A binder for this site on the HTH AraC/XylS-type domain-containing protein from Lachnospiraceae faces a mixed surface. Aliphatic and aromatic side chains on the target's helices lie among charged groups and beside a polar loop, so covering the hydrophobic parts risks burying polar atoms without partners. All structures and effects on binding described here are predictions and may be mistaken.

Target sequence: MLQMLDSHDNSLRLLGGMYWILETLIRTSSRRKPPKTGNLQEFYIHEAQMYIERHYNQNITVAQLANWCNLDRSYFGKIFKDTVLVTPQEYIIRYRINVACDLLKDTDLSIGDISAQVGYDNQLHFSRAFKKVMGISPRDWKKRNRIPAMTDSKE

Starting design, a 63-residue minibinder: MSRLEEIQDTLLSAYFAVYELEEEAARDPGGRREARFYRRLRERLRSMIFAVSRAIAEERRAQ

In silico complex, binder last:
């Protein structure tokens, strides 16, 4: 079943895949020293960030991220904040707001449509989150960024 | 310490090396096929890292 024999077969497959990966890396890049290190905490955080990038517009929770990484929620939250410097919930909010800014600049979608596209079921929650992150409402932000001189000033 | 932990460290190093190649390829509009290749490779490394990490955790519980 899932005994030591299966574990040994998986180890041989992992080693074979590893050698193939290393040979491919050598062929596709200049000869230089390999990347210094990977650490398990950075791996979990990177996977969590990629999960958020792919699913930000759906209902995702910190518990789902921790489960994706096979980690306790409290521990996941700690290592995420230590590495990314904000909580996982704050990161999700900021990611959604950044995408919303792109939609406000690049499209004529309504505030309601943009809020739904970035994963908010409630436009009021979106507007509050947007204002908290950006300092002004989505409507006012759109007005400022339709004026080229204001866009160039930033901040 | 254990051979599984050494394998895990090697897989982690490969994971981040492949990720850098994926990001470089993705910056170039002509690099989409190459970026997809590296993405698939990184995803297999992720699966190996999860499998090895589970095996390490099971070894520690059996002790």
């Amino acid at each position: 079943m899932l005994q030591m024999l299966d574990s040994h077969d998986n180890s041989l497959r992992l080693l074979g895949g590893m050698y193939w990966i290393l040979e491919t890396l050598i062929r596709t890049s200049s000869r230089r020293k390999p990347p210094k290190t990977g650490n398990l905490q950075e791996f979990y955080i990177h996977e969590a960030q990629m999960y958020i990038e792919r699913h930000y517009n759906q209902n995702i929770t910190v518990a789902q991220l921790a489960n994706w990484c096979n980690l306790d929620r409290s521990y996941f939250g700690k290592i995420f904040k230590d590495t990314v410097l904000v909580t996982p919930q704050e990161y999700i909010i900021r990611y959604r707001i950044n995408v919303a800014c792109d939609l406000l600049k690049d499209t004529d979608l309504s505030i309601g449509d943009i809020s739904a596209q970035v994963g908010y079921d409630n436009q009021l929650h979106f507007s509050r989150a947007f204002k908290k992150v950006m300092g002004i409402s989505p409507r006012d932000w759109k007005k400022r960024n339709r004026i080229p001189a204001m866009t160039d000033s930033k901040e | 310490m254990s051979r599984l932990e050494e394998i895990q460290d090697t897989l982690l190093s490969a994971y981040f090396a492949v990720y850098e190649l994926e990001e470089e390829a993705a910056r170039d509009p002509g690099g989409r096929r190459e970026a997809r290749f590296y993405r698939r490779l990184r995803e297999r490394l992720r699966s190996m890292i999860f499998a090895v990490s589970r095996a390490i955790a099971e070894e520690r519980r059996a002790q």

The starting design met the target with two helices and served as the first baseline. Every change was made in the binder, and each mutant was compared with the baseline, the best design up to that point.

## Mutant 1

With Phe16Leu and Leu41Phe, the modelled interface deteriorated. In the first helix, Phe16 had lain against target Gly38, Glu42, Phe43 and His46, whereas leucine reached only Asn39 and Glu42, suggesting a loss of useful aromatic packing. In the second helix, position 41 traded target Trp20 and Ile21 for Met18. The pose also moved, and the baseline stood.

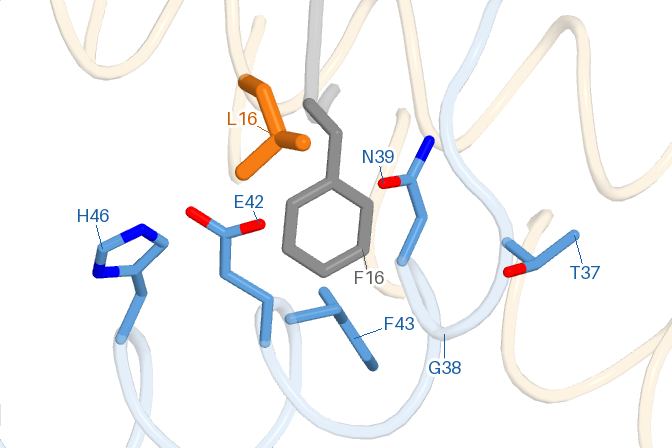
Phe16Leu near target Gly38, Glu42, Phe43 and His46, with the old side chain gray, the new one orange and target residues blue. Throughout, dashed lines are the polar contacts of just the one model drawn; the description keeps to bonds found in a majority of the models.

## Mutant 2

Ala14Leu and Glu20Trp, both in the first helix, ranked higher. Alanine had only grazed target Ile21, while leucine settled against target Tyr19 and Leu22. Glu20 had lacked a steady partner, while tryptophan lay along target loop residues Arg32, Lys33 and Pro34. Added nonpolar contact probably helped, though the binder also repositioned. Both changes entered the baseline.

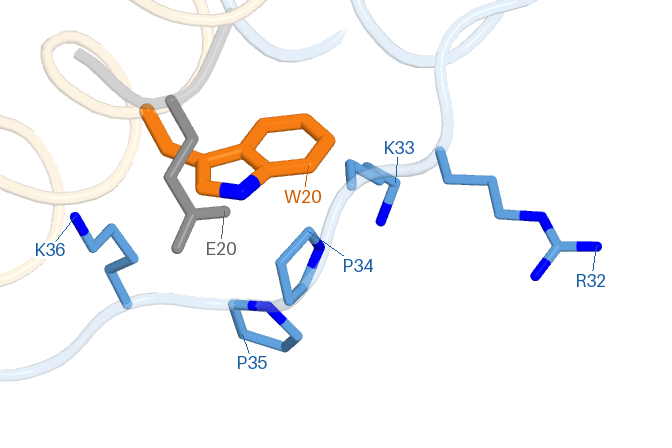
Glu20Trp beside target Arg32, Lys33, Pro34 and Pro35.

## Mutant 3

Met48Glu and Phe50Thr were predicted to be neutral. Position 48 exchanged packing on target Leu15 and Met18 for a hydrogen bond to Ser11. Phe50 had covered target Phe43, Tyr44, Cys69 and Asn70, and threonine kept only Asn70. New polar contacts, including a salt bridge from binder Glu43 to target Arg54, may have offset the losses. Neither change was kept.

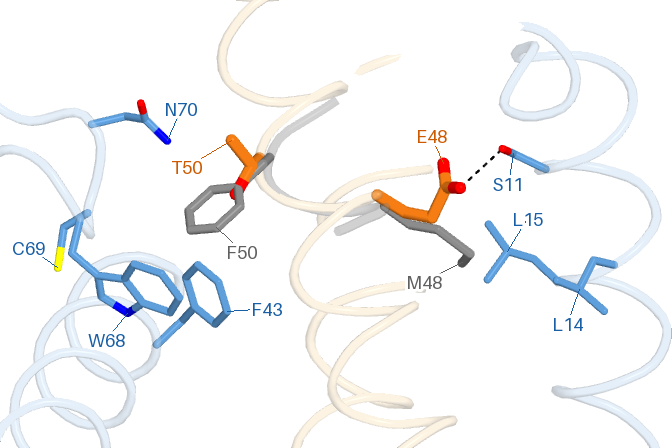
Met48Glu and Phe50Thr with target Ser11, Leu15, Phe43, Cys69 and Asn70.

## Mutant 4

The combination of Phe16Tyr and Leu45Met ranked far worse and was dropped. Tyrosine hydrogen-bonded to the backbone of target Phe43, but of the ring's earlier packing on Thr37, Gly38, Glu42 and Phe43, only Gly38 remained. Position 45 merely lost a marginal touch on target Met18, so disturbed packing at position 16 seemed the likelier cause.

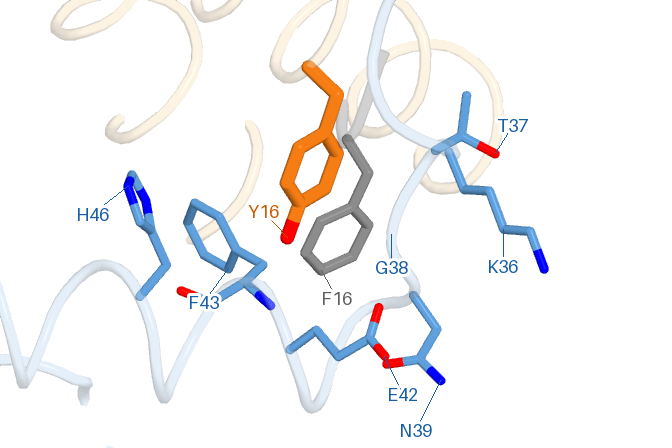
Phe16Tyr among target Thr37, Gly38, Glu42 and Phe43.

## Mutant 5

Leu12Tyr with Ser53Asn was computed to be strongly unfavorable. Binder Leu12 had nestled against target Asn39, Leu40 and Phe43, and Ser53 had skimmed target Leu40 and Tyr44. The larger replacements may have crowded this patch, but the mutant could not be placed reliably enough to tell. The baseline was unchanged.

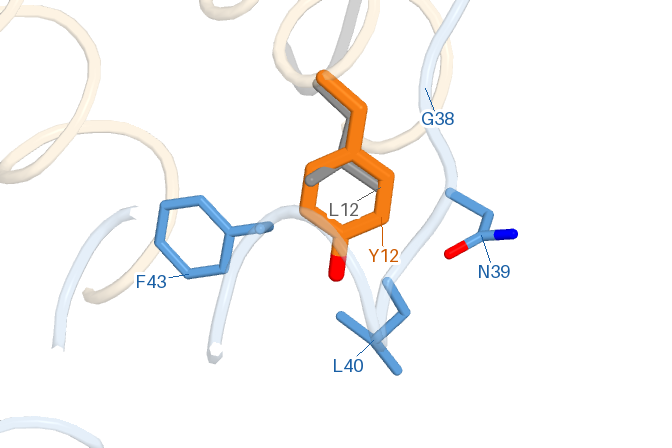
Leu12Tyr near target Gly38, Asn39, Leu40 and Phe43.

## Mutant 6

Leu4Arg and Ile7Val left the ranking essentially level. Near the binder's amino terminus, arginine gave up a faint contact with target His8, while valine preserved isoleucine's packing on target Leu12. Little appeared to depend on these differences, and neither change was adopted.

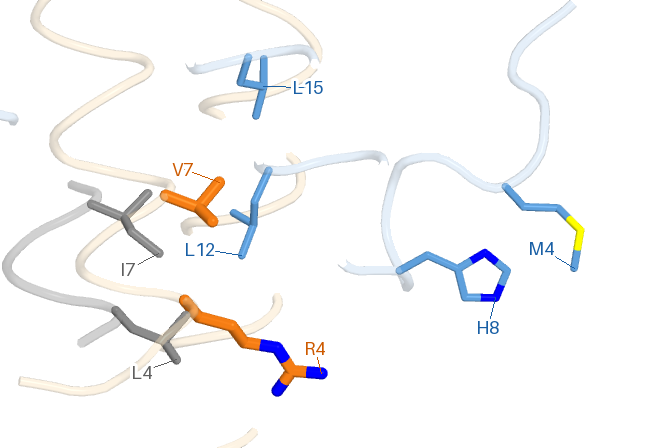
Ile7Val and Leu4Arg beside target His8, Leu12 and Leu15.

## Mutant 7

For Ile7Thr and Arg54Gln, the predicted effect was negligible. The more polar threonine left target Leu12 and only brushed Leu15, and binder position 54 lost a slight contact with target Asn70. Both positions seemed peripheral, and the baseline stayed.

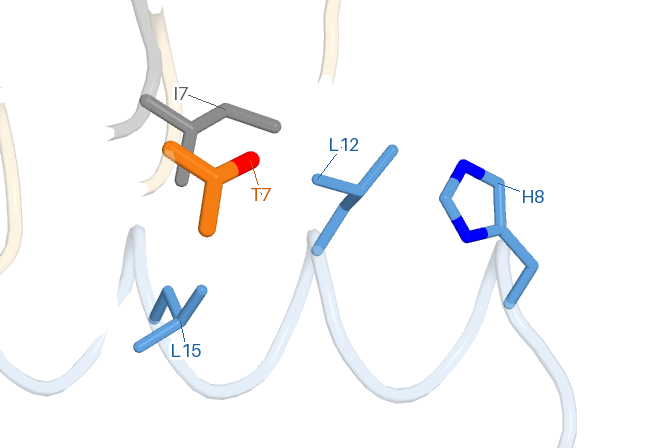
Ile7Thr with target His8, Leu12 and Leu15.

## Mutant 8

The modelled interface deteriorated sharply with Tyr15Asn and Asp28Trp. Tyr15 had packed against target Phe43, His46 and Glu47 and hydrogen-bonded to the latter two, whereas the shorter asparagine touched only Phe43. In the binder's loop, tryptophan forfeited a salt bridge to target Arg31 and found no lasting partner. Either loss could have mattered, and the pose moved as well. The pair was discarded.

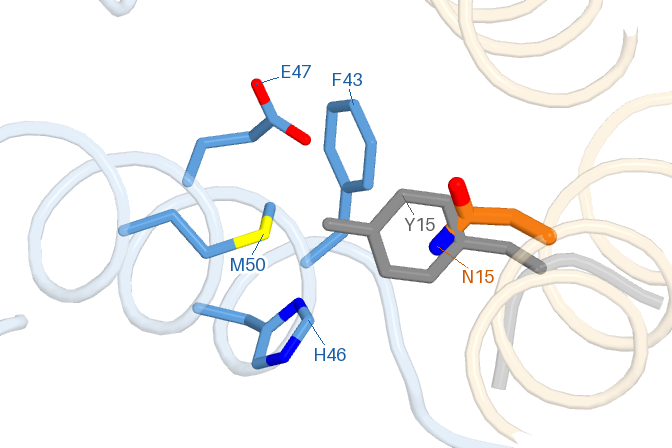
Tyr15Asn facing target Phe43, His46, Glu47 and Met50.

## Mutant 9

Arg3Lys and Arg46Met ranked lower and were not retained. Position 3 had no stable target contact with either side chain. In the second helix, methionine reproduced Arg46's packing on target Phe43, Glu47 and Trp68 but could not form its salt bridge to Glu47. The missing charge was therefore the most plausible explanation.

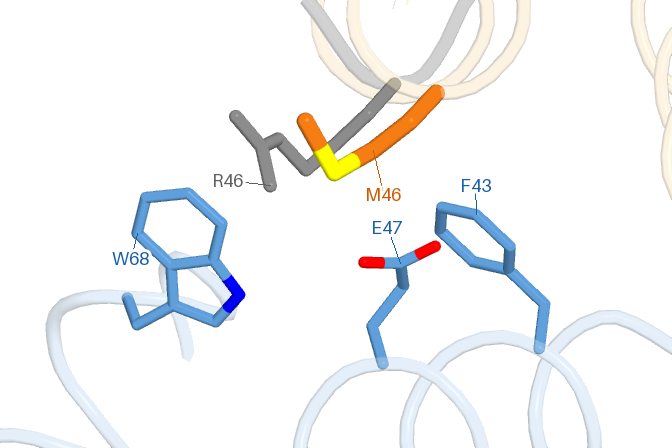
Arg46Met against target Phe43, Glu47 and Trp68.

## Mutant 10

The modelled interface improved with Leu12Ile and Ser53Thr. Isoleucine kept target Asn39 and Leu40 and exchanged Phe43 for Gly38, while threonine, like serine, only skimmed target Leu40 and Tyr44. Binder Arg46 also gained a hydrogen bond to the backbone of target Trp68. A subtle reseating may explain the gain, and the pair became part of the baseline.

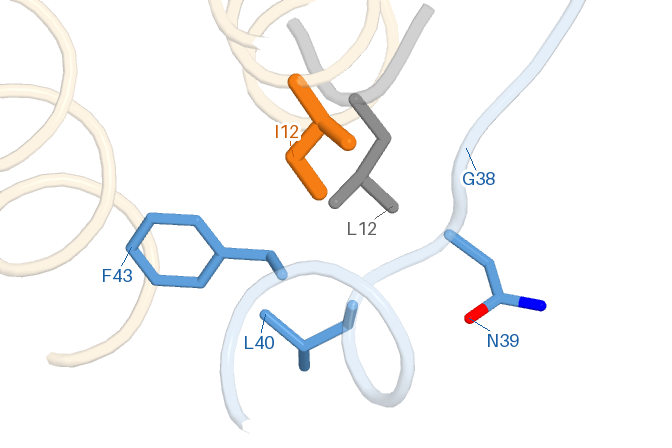
Leu12Ile beside target Gly38, Asn39, Leu40 and Phe43.

## Mutant 11

Ser13Arg and Tyr19Asn were predicted to be beneficial. Serine had made no consistent contact, whereas the longer arginine reached Thr37 in the target's loop. Binder Tyr19 had rested on target His46, and asparagine hydrogen-bonded to it instead. Either change could have suited this polar part of the site, and both were carried forward.

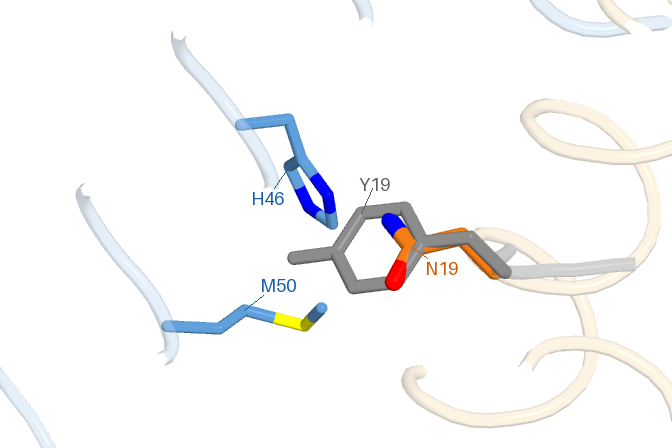
Tyr19Asn near target His46 and Met50.

## Mutant 12

A lower rank followed Tyr15Phe and Phe50Met, leaving the baseline in place. Without the hydroxyl, the ring at position 15 still packed on target Phe43 and His46 but lost both hydrogen bonds and its contact with Glu47. Methionine kept target Phe43 and Cys69 but not Tyr44 or Asn70. Since mutant 3 had tolerated a greater loss at position 50, the hydroxyl was the stronger suspect.

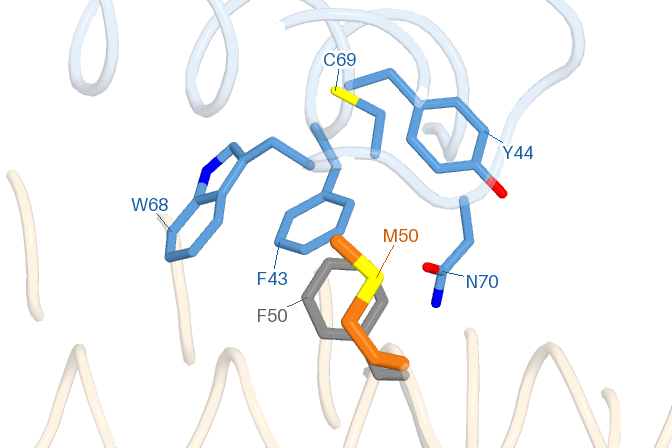
Phe50Met with target Phe43, Tyr44, Cys69 and Asn70.

## Mutant 13

Phe16Ile together with Arg46Tyr was predicted to be severely deleterious. The changes removed the ring lying on target Gly38, Glu42, Phe43 and His46, and the charge paired with target Glu47. No dependable binding arrangement emerged, so their separate effects could not be traced. Neither was kept.

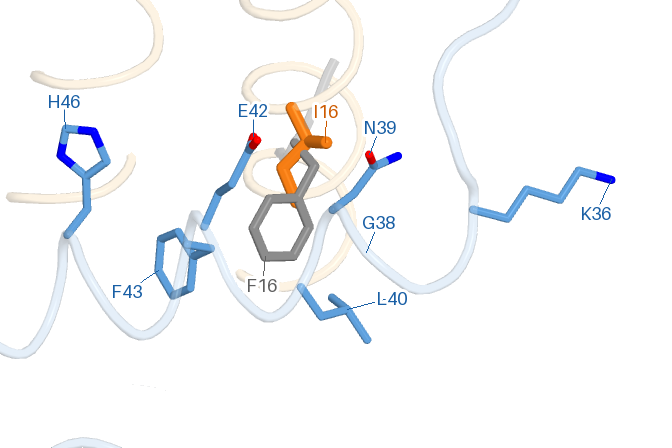
Phe16Ile near target Gly38, Glu42, Phe43 and His46.

## Mutant 14

Arg42Met and Arg46His were computed to be unfavorable. Methionine maintained packing on target Met50 and removed a positive charge near target Arg54. Histidine hydrogen-bonded to target Glu47 and still touched Trp68, but lost the salt bridge, the Phe43 contact and the bond to Trp68's backbone. Those losses probably outweighed any relief of repulsion, and the baseline held.

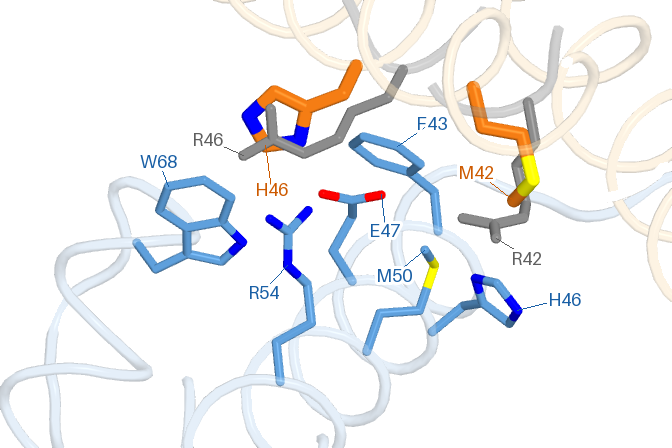
Arg46His and Arg42Met with target Phe43, Glu47, Met50, Arg54 and Trp68.

## Mutant 15

Gln8Thr and Leu11Phe ranked worse and were set aside. Threonine lost a light touch on target Leu40, and phenylalanine packed on target Leu15 as leucine had. These contacts explained little, although elsewhere binder Arg42 left target Met50 and binder Arg46 lost its bond to the backbone of target Trp68.

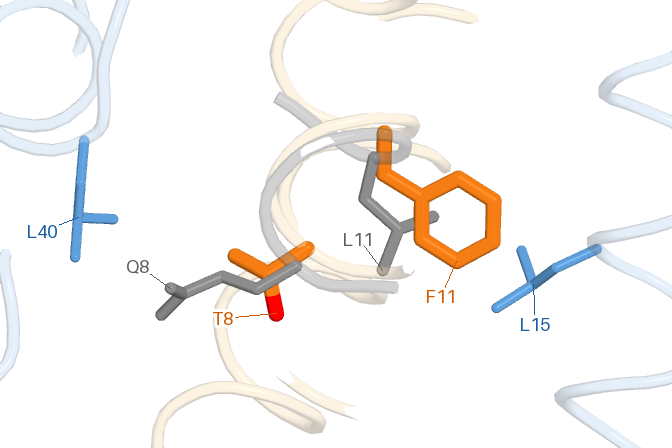
Leu11Phe and Gln8Thr beside target Leu15 and Leu40.

## Mutant 16

With Phe16Leu and Arg46Gln, the design ranked far lower, and the model gave no trustworthy placement. Both original side chains had packed on target Phe43. Leucine lacks the flat ring, and glutamine cannot form a salt bridge with target Glu47, so two neighboring anchors were probably weakened at once. The baseline remained.

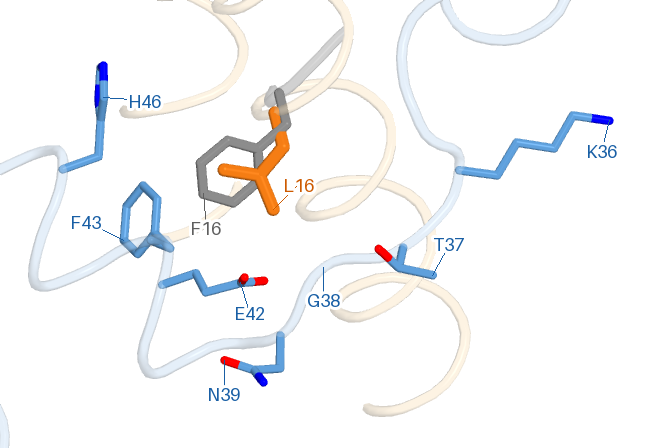
Phe16Leu near target Gly38, Glu42, Phe43 and His46.

## The resulting design

The best design was mutant 11, carrying Leu12Ile, Ser13Arg, Ala14Leu, Tyr19Asn, Glu20Trp and Ser53Thr. It ranked far better than the start, and its interface was predicted with confidence.

Final sequence: MSRLEEIQDTLIRLYFAVNWLEEEAARDPGGRREARFYRRLRERLRSMIFAVTRAIAEERRAQ

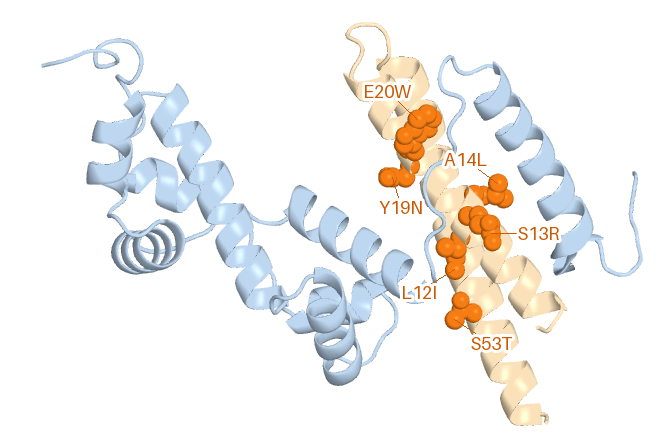
The final complex, with the target pale blue, the binder pale orange and side chains that differ from the start as orange spheres.

## What the predictions favor

The predictions favored a binder built around target Phe43, His46 and Glu47. Binder position 15 suited tyrosine, for both its ring and its hydrogen bonds, and position 16 suited phenylalanine. Position 46 suited arginine, which combined packing, a salt bridge to target Glu47 and a bond to the backbone of target Trp68. Every mutant replacing one of these three ranked lower, although each also carried a second change.

Around that core, the favored design placed a compact aliphatic residue at 12 against target Gly38 to Leu40, leucine at 14 on target Tyr19 and Leu22, and tryptophan at 20 on the target's loop, finally at Pro35. Arginine at 13 reached target Thr37, and asparagine at 19 bonded to target His46. These arrived in pairs, so their individual contributions remained uncertain. Binder positions 4, 7, 48, 50 and 54 appeared more forgiving.

The predictions argued against removing the charge at 46, the hydroxyl at 15 or the plain aromatic ring at 16, and, more tentatively, against added bulk at 11 or 12.